The target was Coenzyme Q-binding protein COQ10 START domain-containing protein.

Target sequence: MECSVVVHALLPGADAQRTFDRLADFGAYPEFTDAVRTVAVTTLSPTQVESAWEVNFRKGILVWTERDDIDPVARRIDFAQTKGDFSVFTGSWLVVEEDDVVRVEFASRFDLGIASLASLIDPVACAALRDAVGDILRGLFGADIEIDAVEAAPVAV

Starting binder sequence: EEEEEERERLRSRLKREFEREFEEIAEEFKREFEEVKARGDEEEIEELVEEGFDRFLFAMWDYLAKLRRADQ

The two are predicted to dock like this:
Amino acid sequence: MECSVVVHALLPGADAQRTFDRLADFGAYPEFTDAVRTVAVTTLSPTQVESAWEVNFRKGILVWTERDDIDPVARRIDFAQTKGDFSVFTGSWLVVEEDDVVRVEFASRFDLGIASLASLIDPVACAALRDAVGDILRGLFGADIEIDAVEAAPVAV
Amino acid sequence: EEEEEERERLRSRLKREFEREFEEIAEEFKREFEEVKARGDEEEIEELVEEGFDRFLFAMWDYLAKLRRADQ
Repeated sequence: MECSVVVHALLPGADAQRTFDRLADFGAYPEFTDAVRTVAVTTLSPTQVESAWEVNFRKGILVWTERDDIDPVARRIDFAQTKGDFSVFTGSWLVVEEDDVVRVEFASRFDLGIASLASLIDPVACAALRDAVGDILRGLFGADIEIDAVEAAPVAV
Repeated sequence: EEEEEERERLRSRLKREFEREFEEIAEEFKREFEEVKARGDEEEIEELVEEGFDRFLFAMWDYLAKLRRADQ
């Protein structure tokens, strides 16, 4: 069962490049949010890292490693799991400056490998990831930021 | 060679056991949902769905732990 998740955070008065630099500093995440237990970052090239994550999720822990392609000019990070607890995990971060508001976008597709019970459980799984992303963003950028989270629909069937 | 074949058989058995447990949880959840739905209490439905998801996650965490031990 695969989900599509999109989360937006609005940061009025923020600096776009500073926002991106903070977002891309994965190793600092455990300092700012209880959702992230550990992150280990290995530099592969000037624009690619491998990051290994342990994240609290419901009553358990998700553990995975991903490849991250980081573009500080476009203020975009593209990621895909290379191994770990997900069946599918891929997505992107994007930081956009609109007038005097900075918007952080998270967009992903994920699958925990739980077979679809049909429509009853899939929304709960998708919402749990959405909520975890929201918690991370509030930890990084402030508890009071405006978050416009779109719950994932299960990807087409 | 022979050890790797045994590991593969173990992994396959663990996967089949997980799939059976998953299907059992699914059947139980569907029965409970029909009963709760008939009562029409939205809060009770939400609680059941949240509990159902947690049951599937627990089965998945248990399966992953068994796989990690099998690879030792």

Every structure and binding outcome described here was predicted by computation, not measured.

## Variant 1

Swapping the binder's Val49 to Leu and Trp61 to Leu made predicted binding go down. Both swaps kept greasy side chains on the second helix. Neither the starting design nor this variant had a reliable placement on the target, so contacts could not explain the drop.

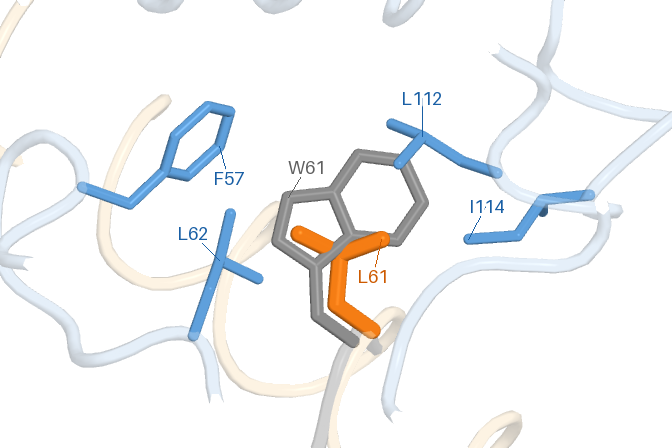
Trp61 to Leu near target Phe57, Leu62, Leu112 and Ile114, with the old binder overlaid on the new pose, the old side chain gray, the new one orange and target residues blue. In every panel, a dashed line is a polar contact in that particular model; some don't hold up in repeat predictions, and the text doesn't count them.

## Variant 2

Phe29 to Thr and Phe53 to Asn left the binder's modelled hold looser than that of the best design so far, still the starting one. Each helix traded an aromatic ring for a small polar group, and the binder's position remained uncertain.

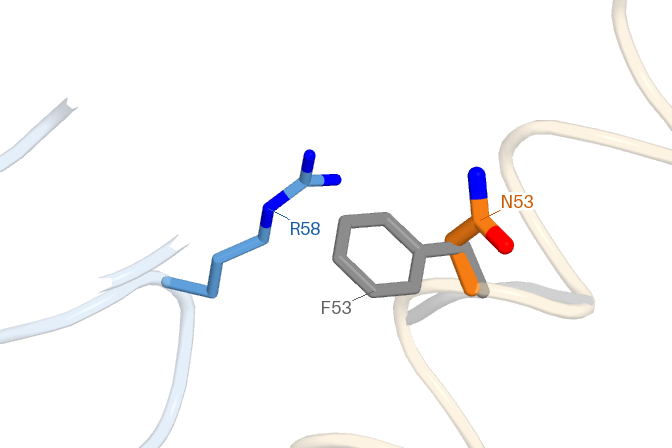
Phe53 to Asn near target Arg58, with the old binder overlaid on the new pose.

## Variant 3

With Phe53 to Ile and Arg68 to Asn, predicted binding fell. The second helix lost a ring and a positive charge, and no trustworthy interface emerged.

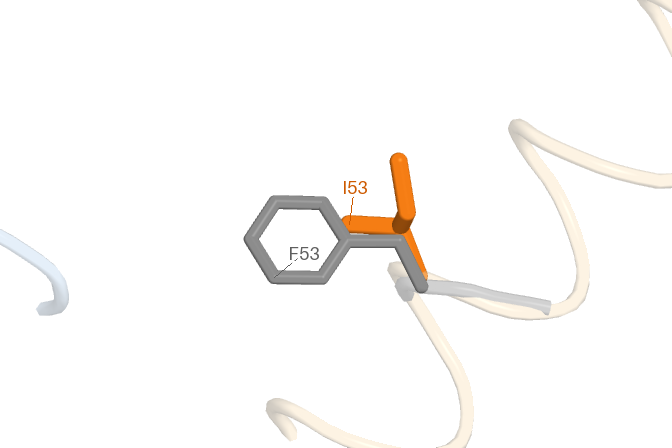
Phe53 to Ile, with the old binder overlaid and no target residue near enough to draw.

## Variant 4

Swapping Phe33 to Tyr and Asp54 to Gly hurt computed binding. Glycine tends to destabilize a helix, but without a dependable pose the cause stayed open.

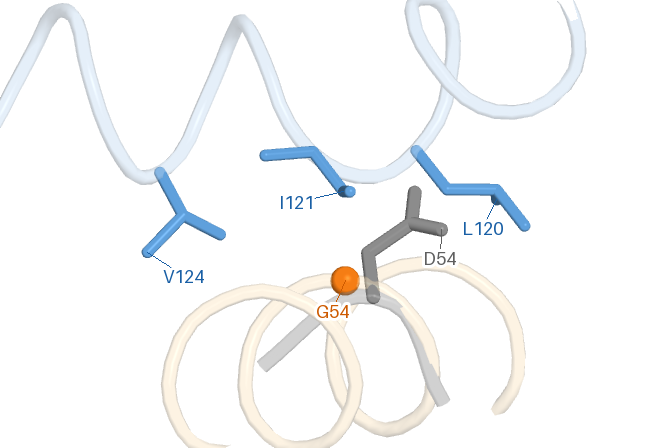
Asp54 to Gly near target Leu120, Ile121 and Val124, with the old binder overlaid.

## Variant 5

For the binder carrying Ala26 to Ile and Glu50 to Trp, predicted association was less favorable than for the best design so far. Adding hydrophobic bulk to both helices did not settle it on a site.

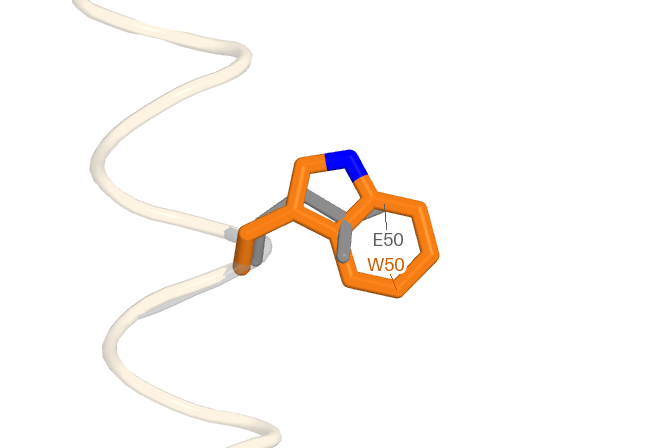
Glu50 to Trp, with the old binder overlaid and no target residue within drawing range.

## Variant 6

Changing Ser12 to Arg and Trp61 to Met lowered predicted binding. The first helix gained a charge and the second a flexible chain in place of a rigid ring, but the docking was still too uncertain to interpret.

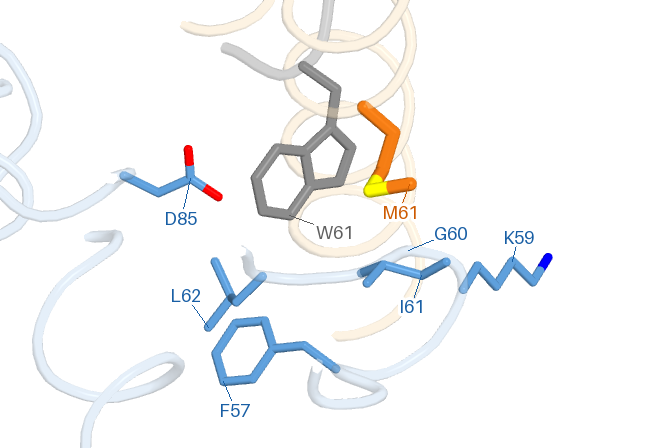
Trp61 to Met beside target Phe57, Lys59, Gly60, Ile61, Leu62 and Asp85.

## Variant 7

Phe53 to Arg and Asp54 to Ile loosened the modelled hold. The pair reversed the greasy and charged character of neighboring second-helix positions, again without a credible pose.

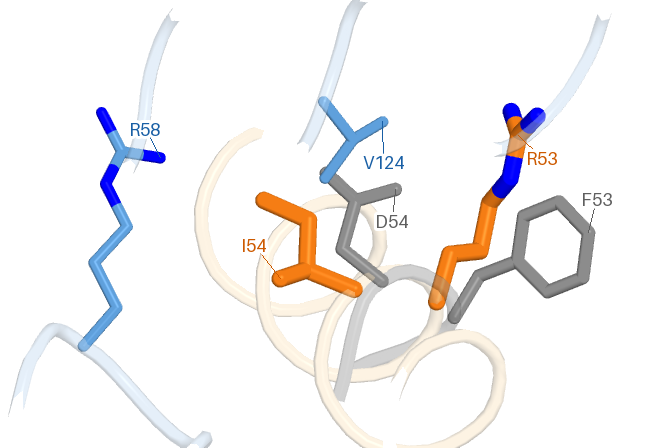
Phe53 to Arg and Asp54 to Ile near target Arg58 and Val124, with the old binder overlaid.

## Variant 8

With Phe22 to Met and Phe33 to Gly, expected binding went down. The first helix gave up aromatic surface at both positions, though no reliable contacts showed whether that was the reason.

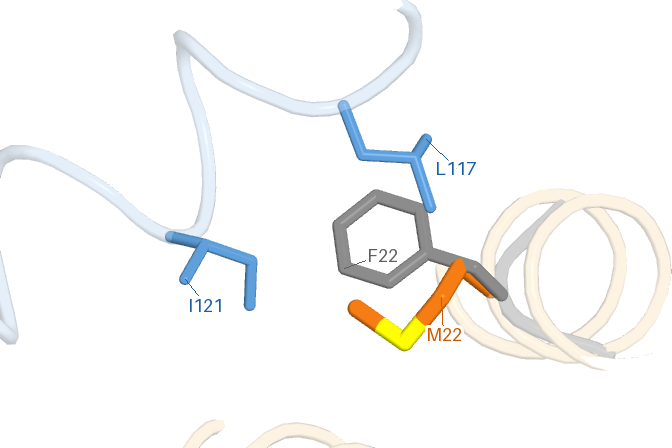
Phe22 to Met near target Leu117 and Ile121, with the old binder overlaid.

## Variant 9

The Phe53 to His and Phe56 to Ser swaps hurt predicted binding. They made a hydrophobic patch on the second helix more polar, and the placement stayed unresolved. The starting design remained the best so far.

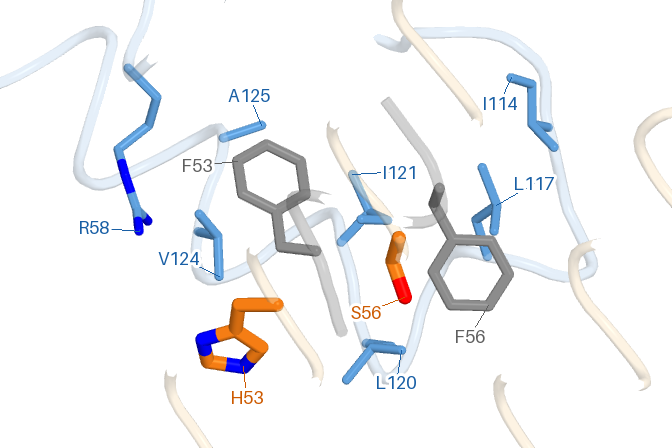
Phe53 to His and Phe56 to Ser among target Arg58, Ile114, Leu117, Ile121 and Val124.

## Variant 10

For the binder carrying Ala26 to Ser and Leu64 to Asn, predicted association was favored over the best design so far, and a well-defined pose appeared. On the first helix, Ser26 hydrogen-bonded to the target's Ser116. On the second, Asn64 lay against the target's Asp85 and hydrogen-bonded to it.

Both partners were polar loop residues, and the old alanine and leucine side chains could not have made such bonds. These directional contacts may have fixed the binder's orientation, although neither swap was tested alone. Both were carried forward.

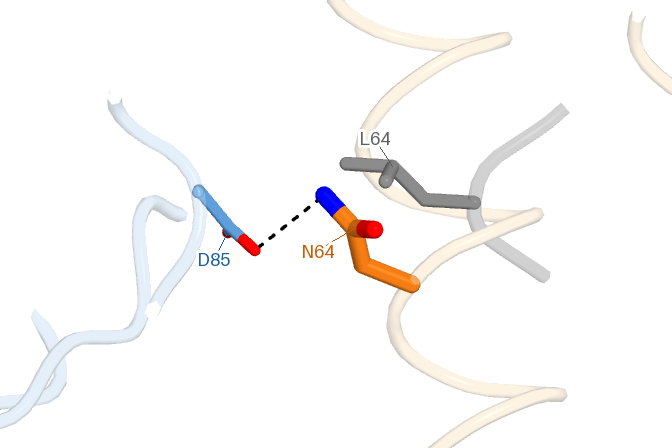
Leu64 to Asn beside target Asp85.

## Variant 11

Swapping Lys30 to Arg and Arg68 to Asn left predicted binding about the same. Lys30 had rested on the target's Leu117, which Arg30 only grazed. Arg68 had packed against the target's Val63 and formed a salt bridge with its Asp85, while the shorter Asn68 made no lasting contact. The binder's Trp61 also lost a hydrogen bond.

New packing of binder Phe33 on target Leu117, and of binder Asp54 on target Arg58, may have offset these losses. Neither swap was kept.

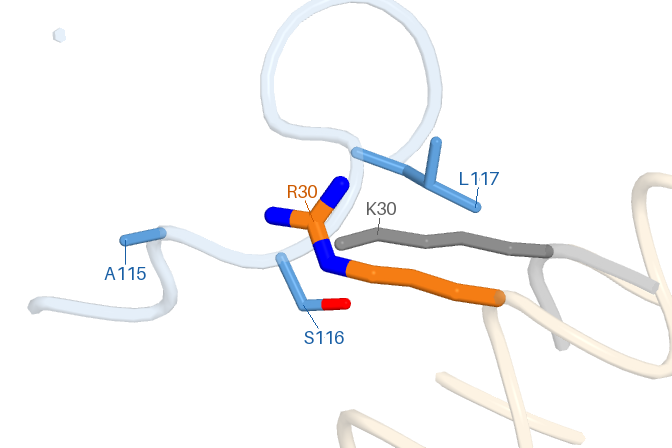
Lys30 to Arg beside target Ala115, Ser116 and Leu117.

## Variant 12

Ile25 to Leu and Trp61 to Leu left the modelled hold far tighter than in the best design so far. Binder position 25, on the first helix, had no stable target contact either way. Trp61 had leaned on the target's Ile61 and hydrogen-bonded to its backbone. Leu61 instead nestled against the target's Gly60 and Leu62, on the same strand, and Asp85. The binder's Met60 gained packing on target Ile114, while its Phe22 lost that partner and its Glu50 left target Val124.

A smaller side chain plausibly let the second helix sit better against the strand. Yet Trp61 to Leu had also been part of the weaker variant 1, so any benefit seemed to depend on the accompanying swaps, and Leu25 could have contributed indirectly. Both swaps were kept, making this the best design so far.

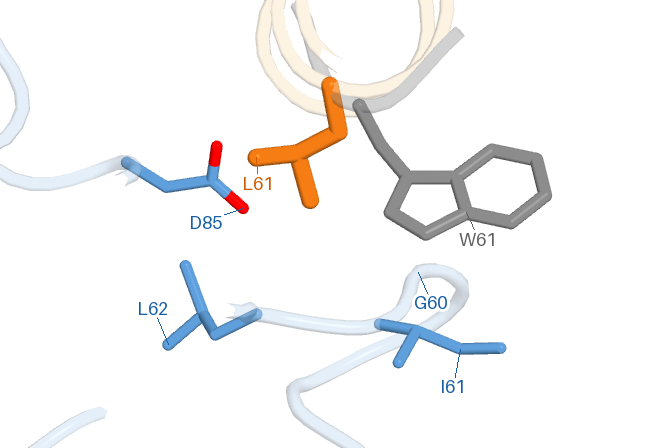
Trp61 to Leu beside target Gly60, Ile61, Leu62 and Asp85.

## Variant 13

With Gly52 to Arg and Arg68 to Ala, predicted binding dropped. Gly52 had just brushed the target's Ile121, and Arg52 found no regular partner. Ala68 gave up arginine's contacts with target Val63 and Asp85, and hydrophobic packing was rearranged elsewhere. The missing salt bridge may have mattered, but variant 11 had lost it without a net cost, so it was not a full explanation.

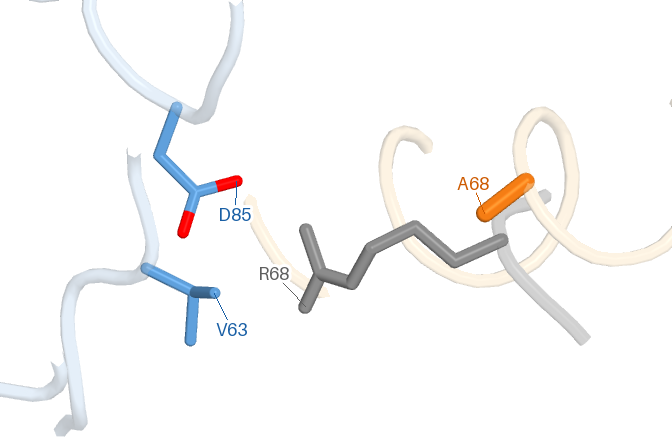
Arg68 to Ala beside target Val63 and Asp85.

## Variant 14

Swapping Phe33 to Ala and Glu50 to Arg hurt computed binding. Phe33 had covered Leu120 on the target's helix, a contact that alanine did not maintain. Glu50 had held the target's Arg58 through a salt bridge and a backbone hydrogen bond, whereas Arg50 hardly met it, probably because like charges repel. The bond from binder Ser26 to target Ser116 also disappeared.

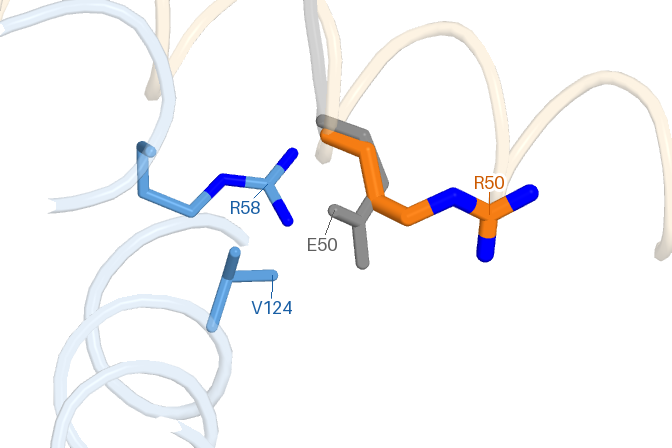
Glu50 to Arg near target Arg58 and Val124.

## Variant 15

For the binder carrying Phe33 to Thr and Asn64 to Arg, predicted association was disfavored relative to the best design so far. Thr33 lost the ring's contact with target Leu120, and binder Lys30 came off target Leu117. Arg64 still lay against target Asp85, hydrogen-bonding to its backbone, but formed no salt bridge. As in variant 14, a small residue at 33 seemed to weaken the first helix's packing, though neither variant isolated that effect.

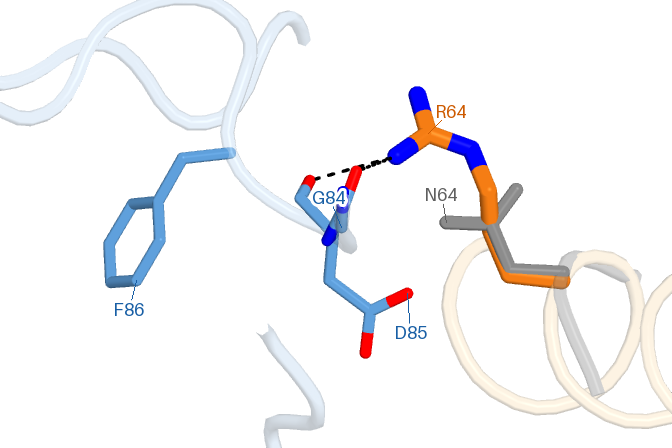
Asn64 to Arg beside target Gly84, Asp85 and Phe86.

## Variant 16

Changing Phe56 to Tyr and Leu61 to Ile sent predicted binding sharply down. Tyr56 kept the target's Ile114 and Ile121 but exchanged its Ser116 for Leu117. Ile61 kept the target's Gly60 and Leu62 but lost Asp85. Binder Phe53 and Met60 both came away from target Ile114, and binder Asp54 from target Lys59.

An added hydroxyl among greasy residues, or a branch close to the helix backbone, may have disturbed a close fit. Both swaps were chemically modest, yet contacts loosened along the second helix.

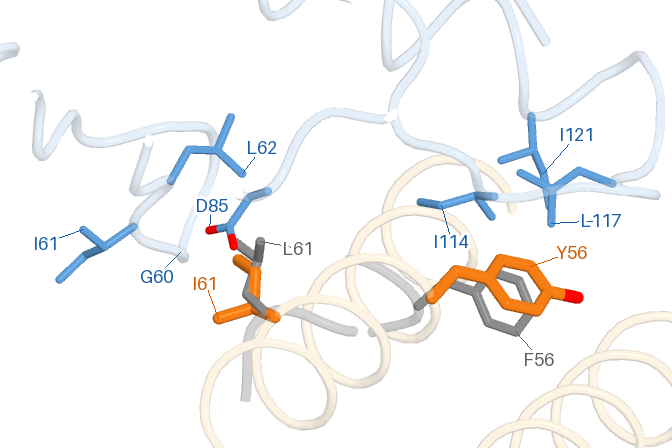
Phe56 to Tyr and Leu61 to Ile among target Gly60, Leu62, Asp85, Ile114, Leu117 and Ile121.

## Variant 17

Lys30 to Leu and Asp54 to Glu left the modelled hold looser. Leu30 packed against target Leu117, as lysine had. Glu54 preserved the salt bridge to target Arg58 but lost aspartate's packing against Arg58 and Lys59, and binder Val49 left target Leu120. The shorter acid may have fitted this basic loop more snugly.

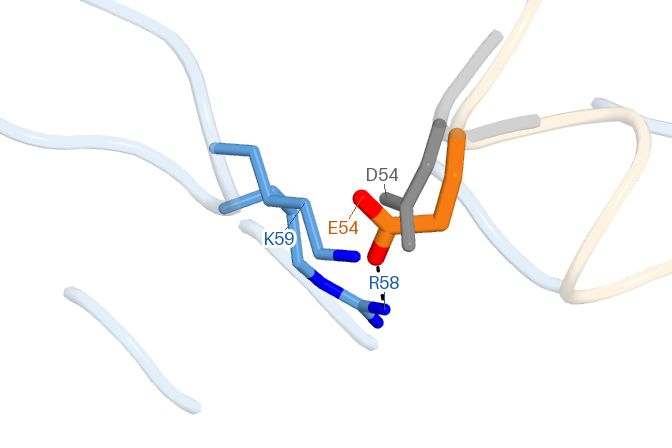
Asp54 to Glu beside target Arg58 and Lys59.

## Variant 18

With Phe56 to His and Arg68 to His, predicted binding declined. Like tyrosine, His56 stayed on target Ile114 and Ile121 and moved from Ser116 to Leu117, and binder Phe53 again lost target Ile114. This suggested that polar rings suited the spot poorly. His68 also dropped arginine's contacts with target Val63 and Asp85, so the cause could not be pinned on either swap.

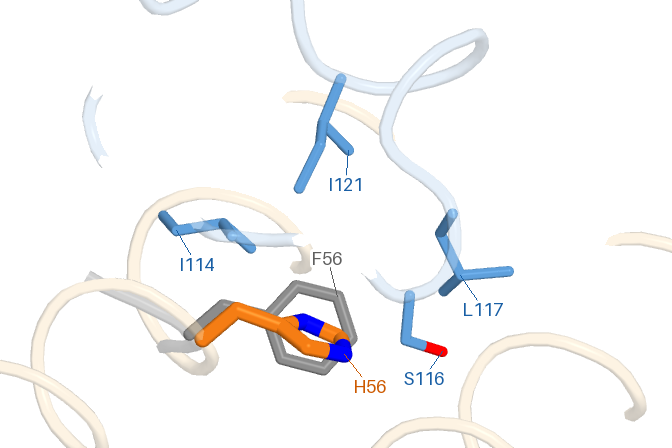
Phe56 to His among target Ile114, Ser116, Leu117 and Ile121.

## The best design

Variant 12 was the best overall, with predicted binding far better than at the start. It carried Ile25 to Leu, Ala26 to Ser, Trp61 to Leu and Leu64 to Asn.

Final binder sequence: EEEEEERERLRSRLKREFEREFEELSEEFKREFEEVKARGDEEEIEELVEEGFDRFLFAMLDYNAKLRRADQ

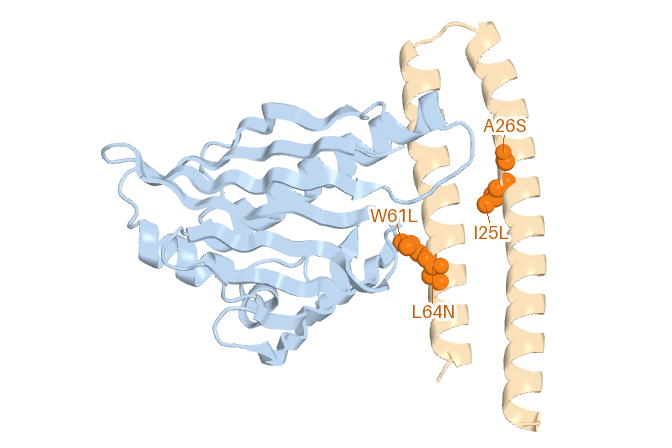
The final complex, with the target pale blue, the binder pale orange and side chains that differ from the start as orange spheres.

## What the predictions favored

The predictions favored a hydrophobic center on the binder's second helix. Phe53 reached widely across the target, from Arg58, Leu112 and Ile114 to the helix residues Ile121, Val124, Ala125 and Ala128. Binder Phe56 and Met60 joined it on Ile114, Leu57 met target Phe57, and Leu61 fitted against target Gly60 and Leu62. Binder Phe22, Phe29, Lys30, Phe33 and Val49 covered the target's Ser116, Leu117 and Leu120.

Around that center, the models favored matched polar groups: binder Glu50 and Asp54 for target Arg58, a small hydroxyl at binder position 26 for target Ser116, and an amide at 64 for target Asp85. Binder Arg68 also paired with Asp85, though it appeared less essential.

Since all swaps came in pairs, the cautions are inferences. The predictions argued against replacing binder Phe53, shrinking Phe33, placing a polar ring at 56, using isoleucine at 61, reversing the charge at 50 or lengthening the acid at 54.